Edits to a minibinder against yeast RPB9

The target was DNA-directed RNA polymerase II subunit RPB9 from Saccharomyces cerevisiae.

Target sequence: MTTFRFCRDCNNMLYPREDKENNRLLFECRTCSYVEEAGSPLVYRHELITNIGETAGVVQDIGSDPTLPRSDRECPKCHSRENVFFQSQQRRKDTSMVLFFVCLSCSHIFTSDQKNKRTQFS

Starting binder sequence: SYEEAEFVYYFLLEYGISEEYAYWVAYNIERFEETSSKRVKRRALANLLEFVENVDKPFIAQWILEIIQELEKNQ

The predicted pose of the binder on its target:
Amino acid sequence: MTTFRFCRDCNNMLYPREDKENNRLLFECRTCSYVEEAGSPLVYRHELITNIGETAGVVQDIGSDPTLPRSDRECPKCHSRENVFFQSQQRRKDTSMVLFFVCLSCSHIFTSDQKNKRTQFS
Amino acid sequence: SYEEAEFVYYFLLEYGISEEYAYWVAYNIERFEETSSKRVKRRALANLLEFVENVDKPFIAQWILEIIQELEKNQ
């Protein structure tokens, strides 16, 4: 079971590539000249969003949600590196790329914004 | 698979997606593939769709949407 695409001529892996001219996704072989188009229209995107979003629910109990990854960021309150993080669920006029972190030790919530200086080892 | 999620992670980094967001996407792809729970699978797909709704690069959104379609087909 794989999400990768493979070249029909040489069976090497295809790589995603931006087609700036036509504003679309292509898949190309690095070994030969084979290229194929991605086929998914934006209309299908809207149907997926509606269907899956309505049934997924809202994260209520963050510590028990198995779909939330961990990070090694340091909690600014208790200095623990045990946390989970997730994407903001508010949809604004433009896209929001802010991540929310919840410390598993003290329950403090912090963000990927300016408040948390992400200095790796110092 | 782990290898597929790892490929997605590094490709997103190459196109300027933050390390943590790239990990968020890769993590949810792996979670979908690892679990036998239908509820967890649906939640992982919803998480991936939220990324698609928020990313401002259309070809990345389209690519992740294709991954979602492939995962949904194999549920």
């Amino acid at each position: 079971m794989t999400t990768f695409r493979f070249c029909r001529d040489c069976n090497n892996m295809l790589y995603p590539r931006e087609d700036k001219e036509n504003n679309r996704l292509l898949f190309e072989c690095r070994t030969c000249s084979y290229v194929e188009e991605a086929g998914s229209p934006l209309v299908y995107r809207h149907e997926l969003i509606t269907n899956i979003g309505e049934t997924a629910g809202v994260v209520q109990d963050i510590g028990s949600d198995p779909t939330l990854p961990r990070s090694d960021r340091e909690c600014p309150k208790c200095h623990s590196r045990e946390n989970v993080f997730f994407q903001s669920q508010q949809r604004r006029k433009d896209t929001s790329m802010v991540l929310f972190f919840v410390c598993l030790s003290c329950s403090h919530i912090f963000t990927s914004d300016q408040k948390n200086k992400r200095t790796q080892f110092s | 698979s782990y290898e597929e999620a790892e490929f997605v992670y590094y490709f997103l980094l190459e196109y300027g997606i933050s390390e943590e967001y790239a990990y968020w996407v890769a993590y949810n792809i792996e979670r979908f593939e690892e679990t036998s729970s239908k509820r967890v699978k649906r939640r992982a797909l919803a998480n991936l769709l939220e990324f698609v709704e928020n990313v401002d690069k259309p070809f990345i959104a389209q690519w992740i949407l294709e991954i979602i379609q492939e995962l949904e087909k194999n549920q």

All structures and binding changes reported here were predicted by computation, not observed.

The first variant combined binder edits E3->K in helix 1 with A46->L and E53->Y in helix 3. The starting design, the initial parent sequence, could not be placed reliably on the target, so its contacts were unknown. With these edits in place, predicted engagement was probably worse. The variant's placement was also uncertain, leaving the cause open.

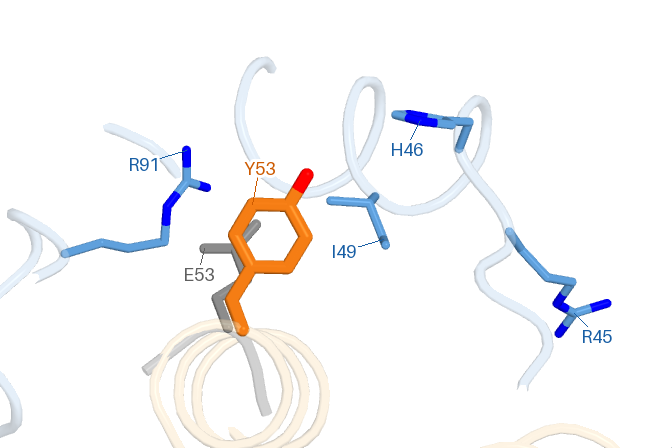
Binder edit E53->Y (old side chain gray, new orange) is shown with target R45, H46, I49 and R91 (blue). Here and below, any dashes link polar atoms that lie close in one sampled model; only those that persist from model to model count as bonds in the text.

R43->F and E50->Y replaced two charged helix 3 residues with aromatics. Grafting them onto the parent sequence loosened its predicted grip. No dependable contacts emerged to explain this.

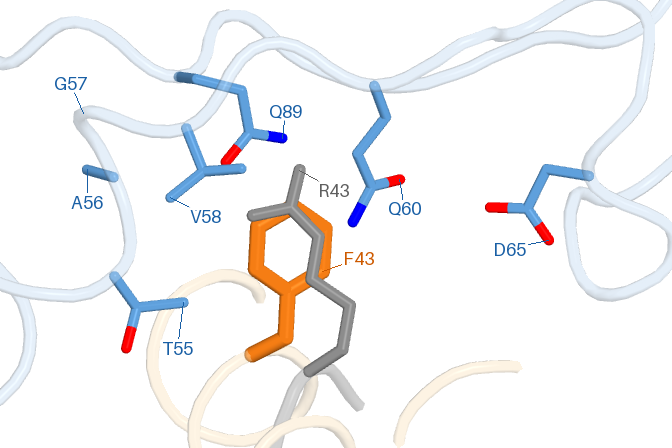
R43->F is shown with target T55, Q60, D65 and Q89.

Q69->S shortened a polar side chain in helix 4. With it in place, modelled binding stayed about level. S69 hydrogen-bonded to target Y44 and lay against Y44 and L48, apparently to little advantage.

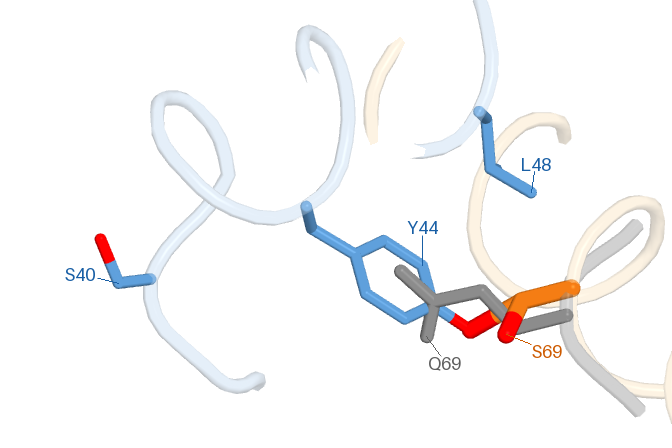
Q69->S is shown with target S40, Y44 and L48.

Y21->R and A46->R added positive charge to helices 2 and 3. When both were made, binding was expected to be poorer. The binding mode stayed unresolved, and neither edit could be singled out.

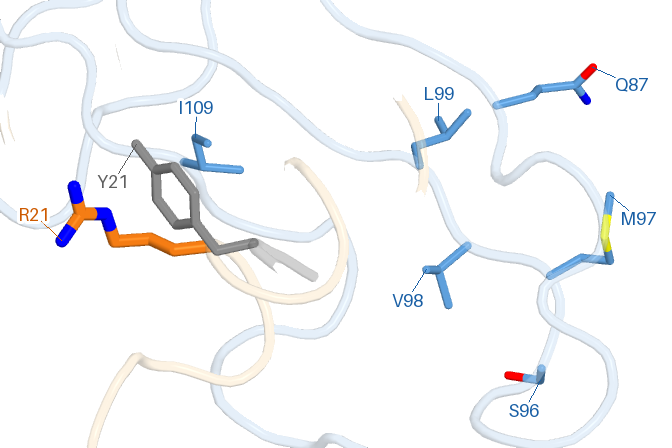
Y21->R is shown with target Q87, M97, L99 and I109.

F7->V removed a ring from helix 1, and Q62->M an amide from helix 4. Carrying both, the binder was essentially unchanged in predicted binding. It still lacked a trustworthy placement.

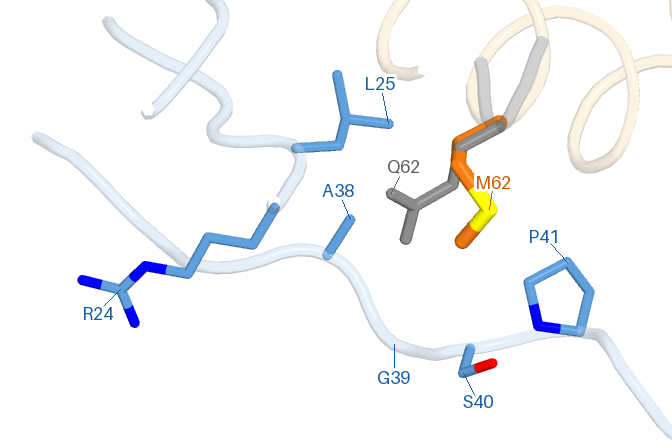
Q62->M is shown with target L25, G39 and P41.

E4->W, E53->Q and W63->L altered helices 1, 3 and 4. With these in place, the target was predicted to be engaged about as well as by the parent sequence. W4 touched target F4, Q53 met target I49 and hydrogen-bonded to R91, and L63 rested on target P16, L25 and F27. Gains and losses may have cancelled.

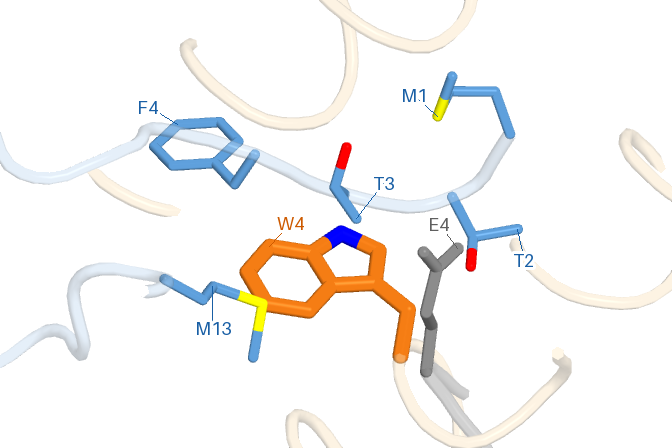
E4->W is shown with target T3, F4 and M13.

Y21->R was next paired with Q69->A. Adding the pair to the parent sequence weakened its computed hold. No reliable contacts resulted, but two setbacks sharing R21 suggested that arginine suited this position poorly.

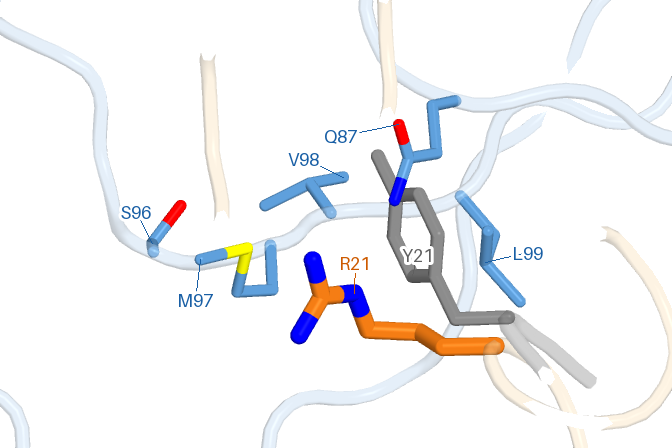
Y21->R is shown with target Q87, M97 and L99.

Y21->E placed an acid in helix 2, while E66->L removed one from helix 4. With both in place, predicted binding fell. The geometry remained uncertain, though binder position 21 now seemed to disfavor either charge.

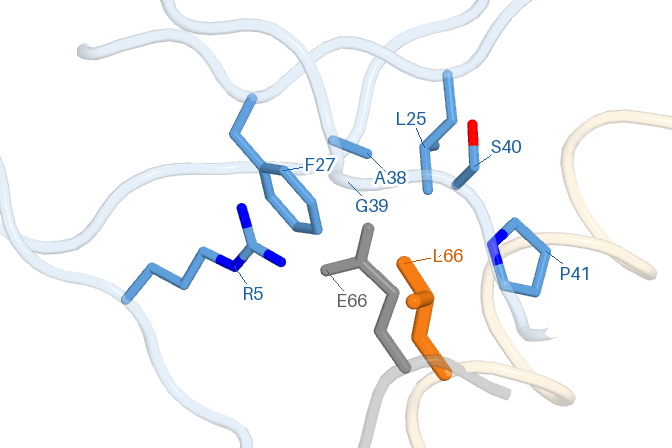
E66->L is shown with target R5, F27 and P41.

V55->T changed a binder loop, and E72->Y helix 4. With these made, binding was expected to be comparable to that of the parent sequence. T55 touched target M97, while Y72 lay against target L48 and I52 and hydrogen-bonded to N51. These contacts did not explain the lack of gain.

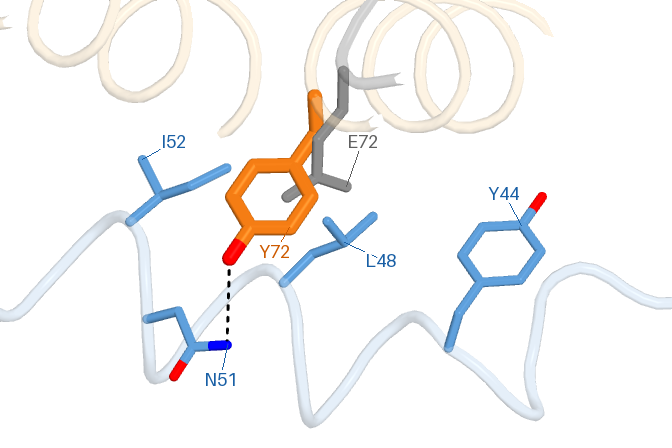
E72->Y is shown with target Y44, L48, N51 and I52.

N54->K put a longer, positive side chain in helix 3. Carrying it, the binder was improved in predicted binding, and it became the parent sequence. K54 hydrogen-bonded to the backbone of target S88. Lysine's reach probably helped anchor the binder on that loop.

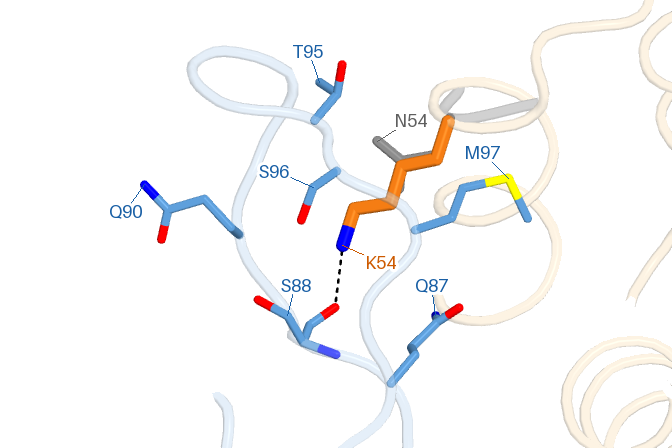
N54->K is shown with target S88, Q90 and S96.

E20->W and L65->E followed. In helix 2, E20 had formed a salt bridge with target R73 and touched F85 and F101; in helix 4, L65 had rested on target R45 and L48. With the edits in place, predicted engagement was far worse. The binder could no longer be placed reliably, plausibly because it had lost both a charge pair and a hydrophobic contact.

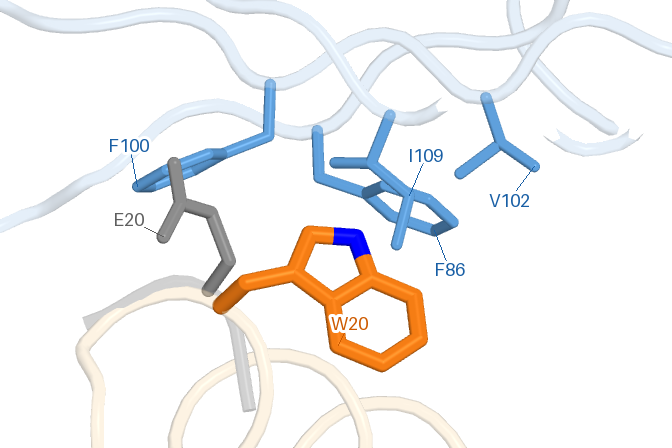
E20->W is shown with target F86, F100, V102 and I109, with the old binder laid onto the new pose.

The next variant combined Y21->M, E50->N and Q69->E. Y21 had contacted target Q87, M97 and L99, E50 target Q87, and Q69 target Y44 and L48. Grafting on all three improved the predicted grip, and they were kept. M21 retained tyrosine's partners, N50 hydrogen-bonded to the target S88 backbone, and E69 kept only target Y44. Hydrogen bonding to target Q87 shifted from binder W24 and N47 to the backbone of binder F51. Flexible, uncharged methionine may have suited the largely nonpolar patch, although no edit was isolated.

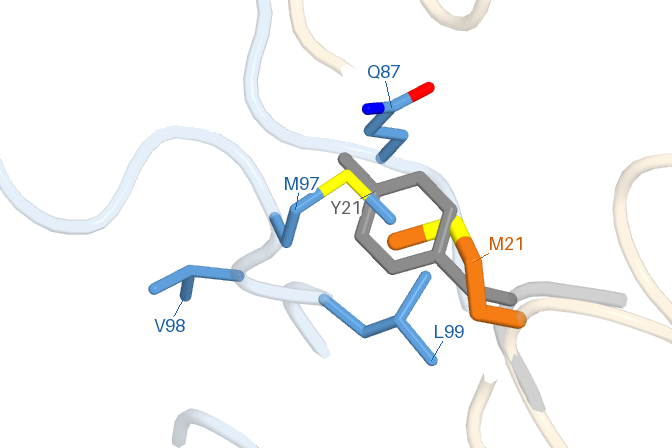
Y21->M is shown with target Q87, M97, V98 and L99.

Y27->H in helix 2 accompanied L49->I in helix 3. Y27 had hydrogen-bonded to the target T67 backbone and touched L68 and P69, while L49 had met target L48. With both in place, computed binding stayed about level, and neither was kept. H27 preserved the hydrogen bond and the target P69 contact, and I49 moved to target I49 and I52. Similar chemistry probably made this an even trade.

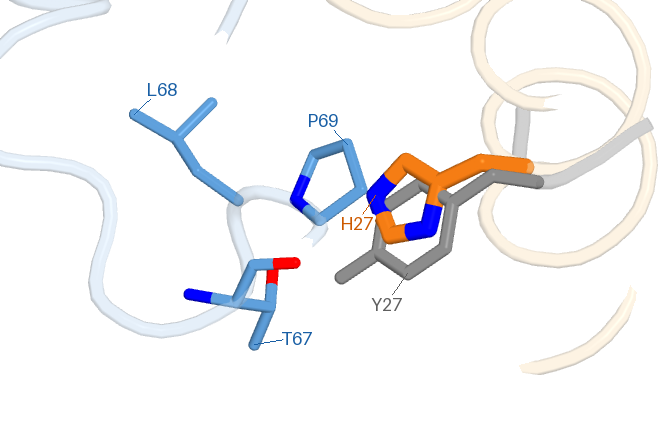
Y27->H is shown with target T67, L68 and P69.

E53->Y and K54->H were combined with I67->S in helix 4. E53 had formed a salt bridge with target R91, K54 had hydrogen-bonded to target S88, Q90 and S96, and I67 had touched target T3. When these were made, binding was expected to be poorer. Y53 bonded to the target R91 backbone instead, H54 kept only the bond to target Q90, and S67 still touched target T3. Losing the charge pair and lysine's reach was a plausible cause.

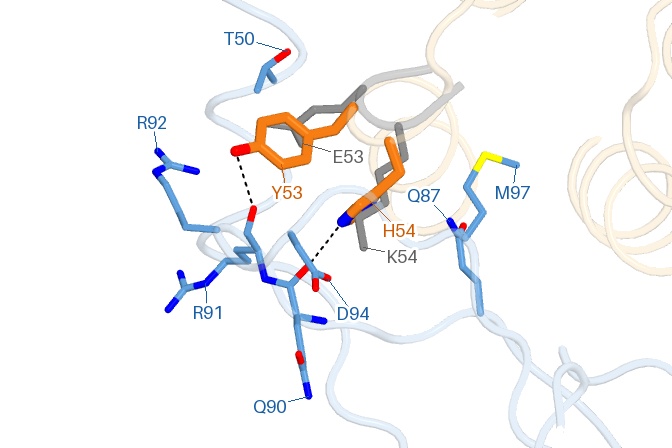
K54->H and E53->Y are shown with target T50, Q90 and R91.

E4->L was paired with W24->F in helix 2. E4 had hydrogen-bonded to target T3 and touched F4, while W24 had contacted target L68, P69, F85, F86, Q87 and L99. Carrying both, the binder was slightly improved in predicted binding and became the parent sequence. L4 lay against target T3 and F4, and F24 kept tryptophan's partners except L68 and L99. Binder N28 and N47 gained hydrogen bonds to target T67, perhaps because the smaller ring let that loop settle closer.

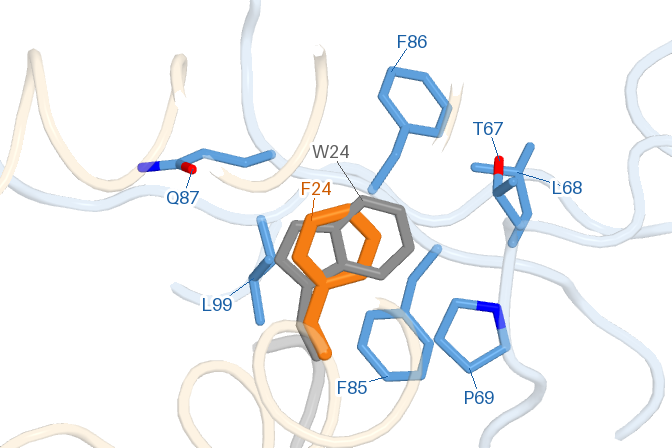
W24->F is shown with target P69, F85, F86 and Q87.

N28->H in helix 2 accompanied I68->V in helix 4. N28 had hydrogen-bonded to the target T67 backbone, whereas I68 had no persistent target partner. With these in place, the target was predicted to be engaged less well. H28 kept the bond and V68 stayed out of contact, so neither directly explained the decline. Elsewhere, some contacts formed while others to target P16 and P66 disappeared.

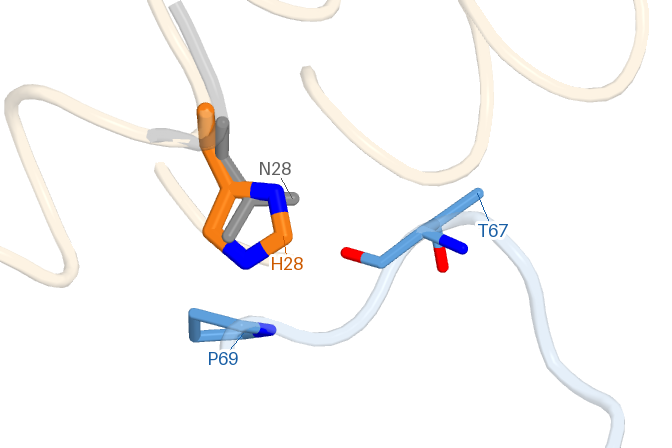
N28->H is shown with target T67 and P69.

R31->V in helix 2 was paired with E66->L. R31 had rested on target P66, while E66 had formed a salt bridge with target R5 and a hydrogen bond to the G39 backbone. Grafting both onto the parent sequence tightened its modelled grip, and they were kept. V31 only grazed target P66 and T67, and L66 settled against target F27 and P41. Nonpolar packing may have outweighed the lost polar bonds. However, E66->L had earlier fared worse alongside Y21->E, so the partner edit or surrounding sequence likely mattered.

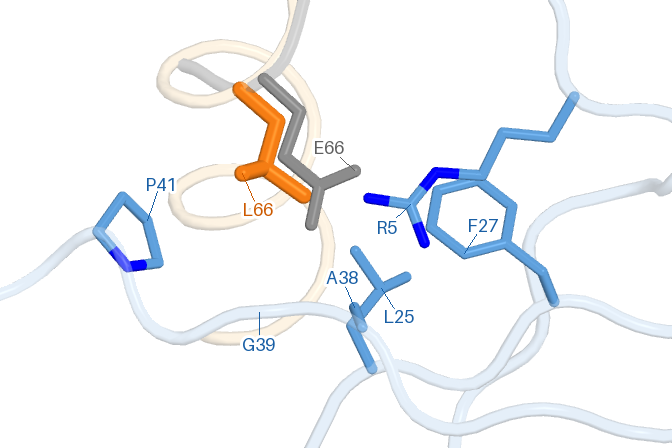
E66->L is shown with target R5, F27, G39 and P41.

This variant was the best overall, with far better predicted binding than the start and an interface modelled with moderate confidence. It carried E4->L, Y21->M, W24->F, R31->V, E50->N, N54->K, E66->L and Q69->E.

Final binder sequence: SYELAEFVYYFLLEYGISEEMAYFVAYNIEVFEETSSKRVKRRALANLLNFVEKVDKPFIAQWILLIIEELEKNQ

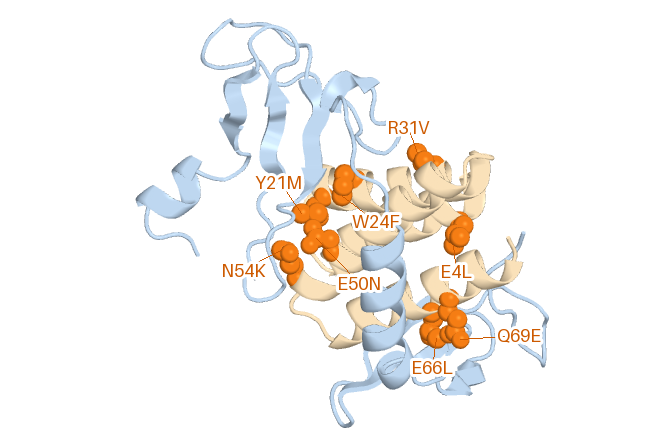
The final complex is shown with the target pale blue, the binder pale orange and side chains differing from the start as orange spheres.

Overall, the predictions favored nonpolar binder side chains on several target patches: M21 on target M97 and L99, F24 on target P69, F85 and F86, L4 on target F4, and L66 on target F27 and P41. Binder aromatics F7 and W63 extended this packing over target P16, although variants replacing them were neutral in the starting design.

The predictions also favored polar side chains that reached target loops. Binder K54 was the only gain isolated by a single edit, and it and N50 ended up bonded to the target backbone at Q90 and S88, respectively. The models supported keeping binder N28 beside target T67, an acid at binder position 20 opposite target R73, and leucine at binder position 65. They argued against a charge at binder position 21, tyrosine at 53, histidine at 54 and, most strongly, E20->W with L65->E, although each of these warnings came from combined edits.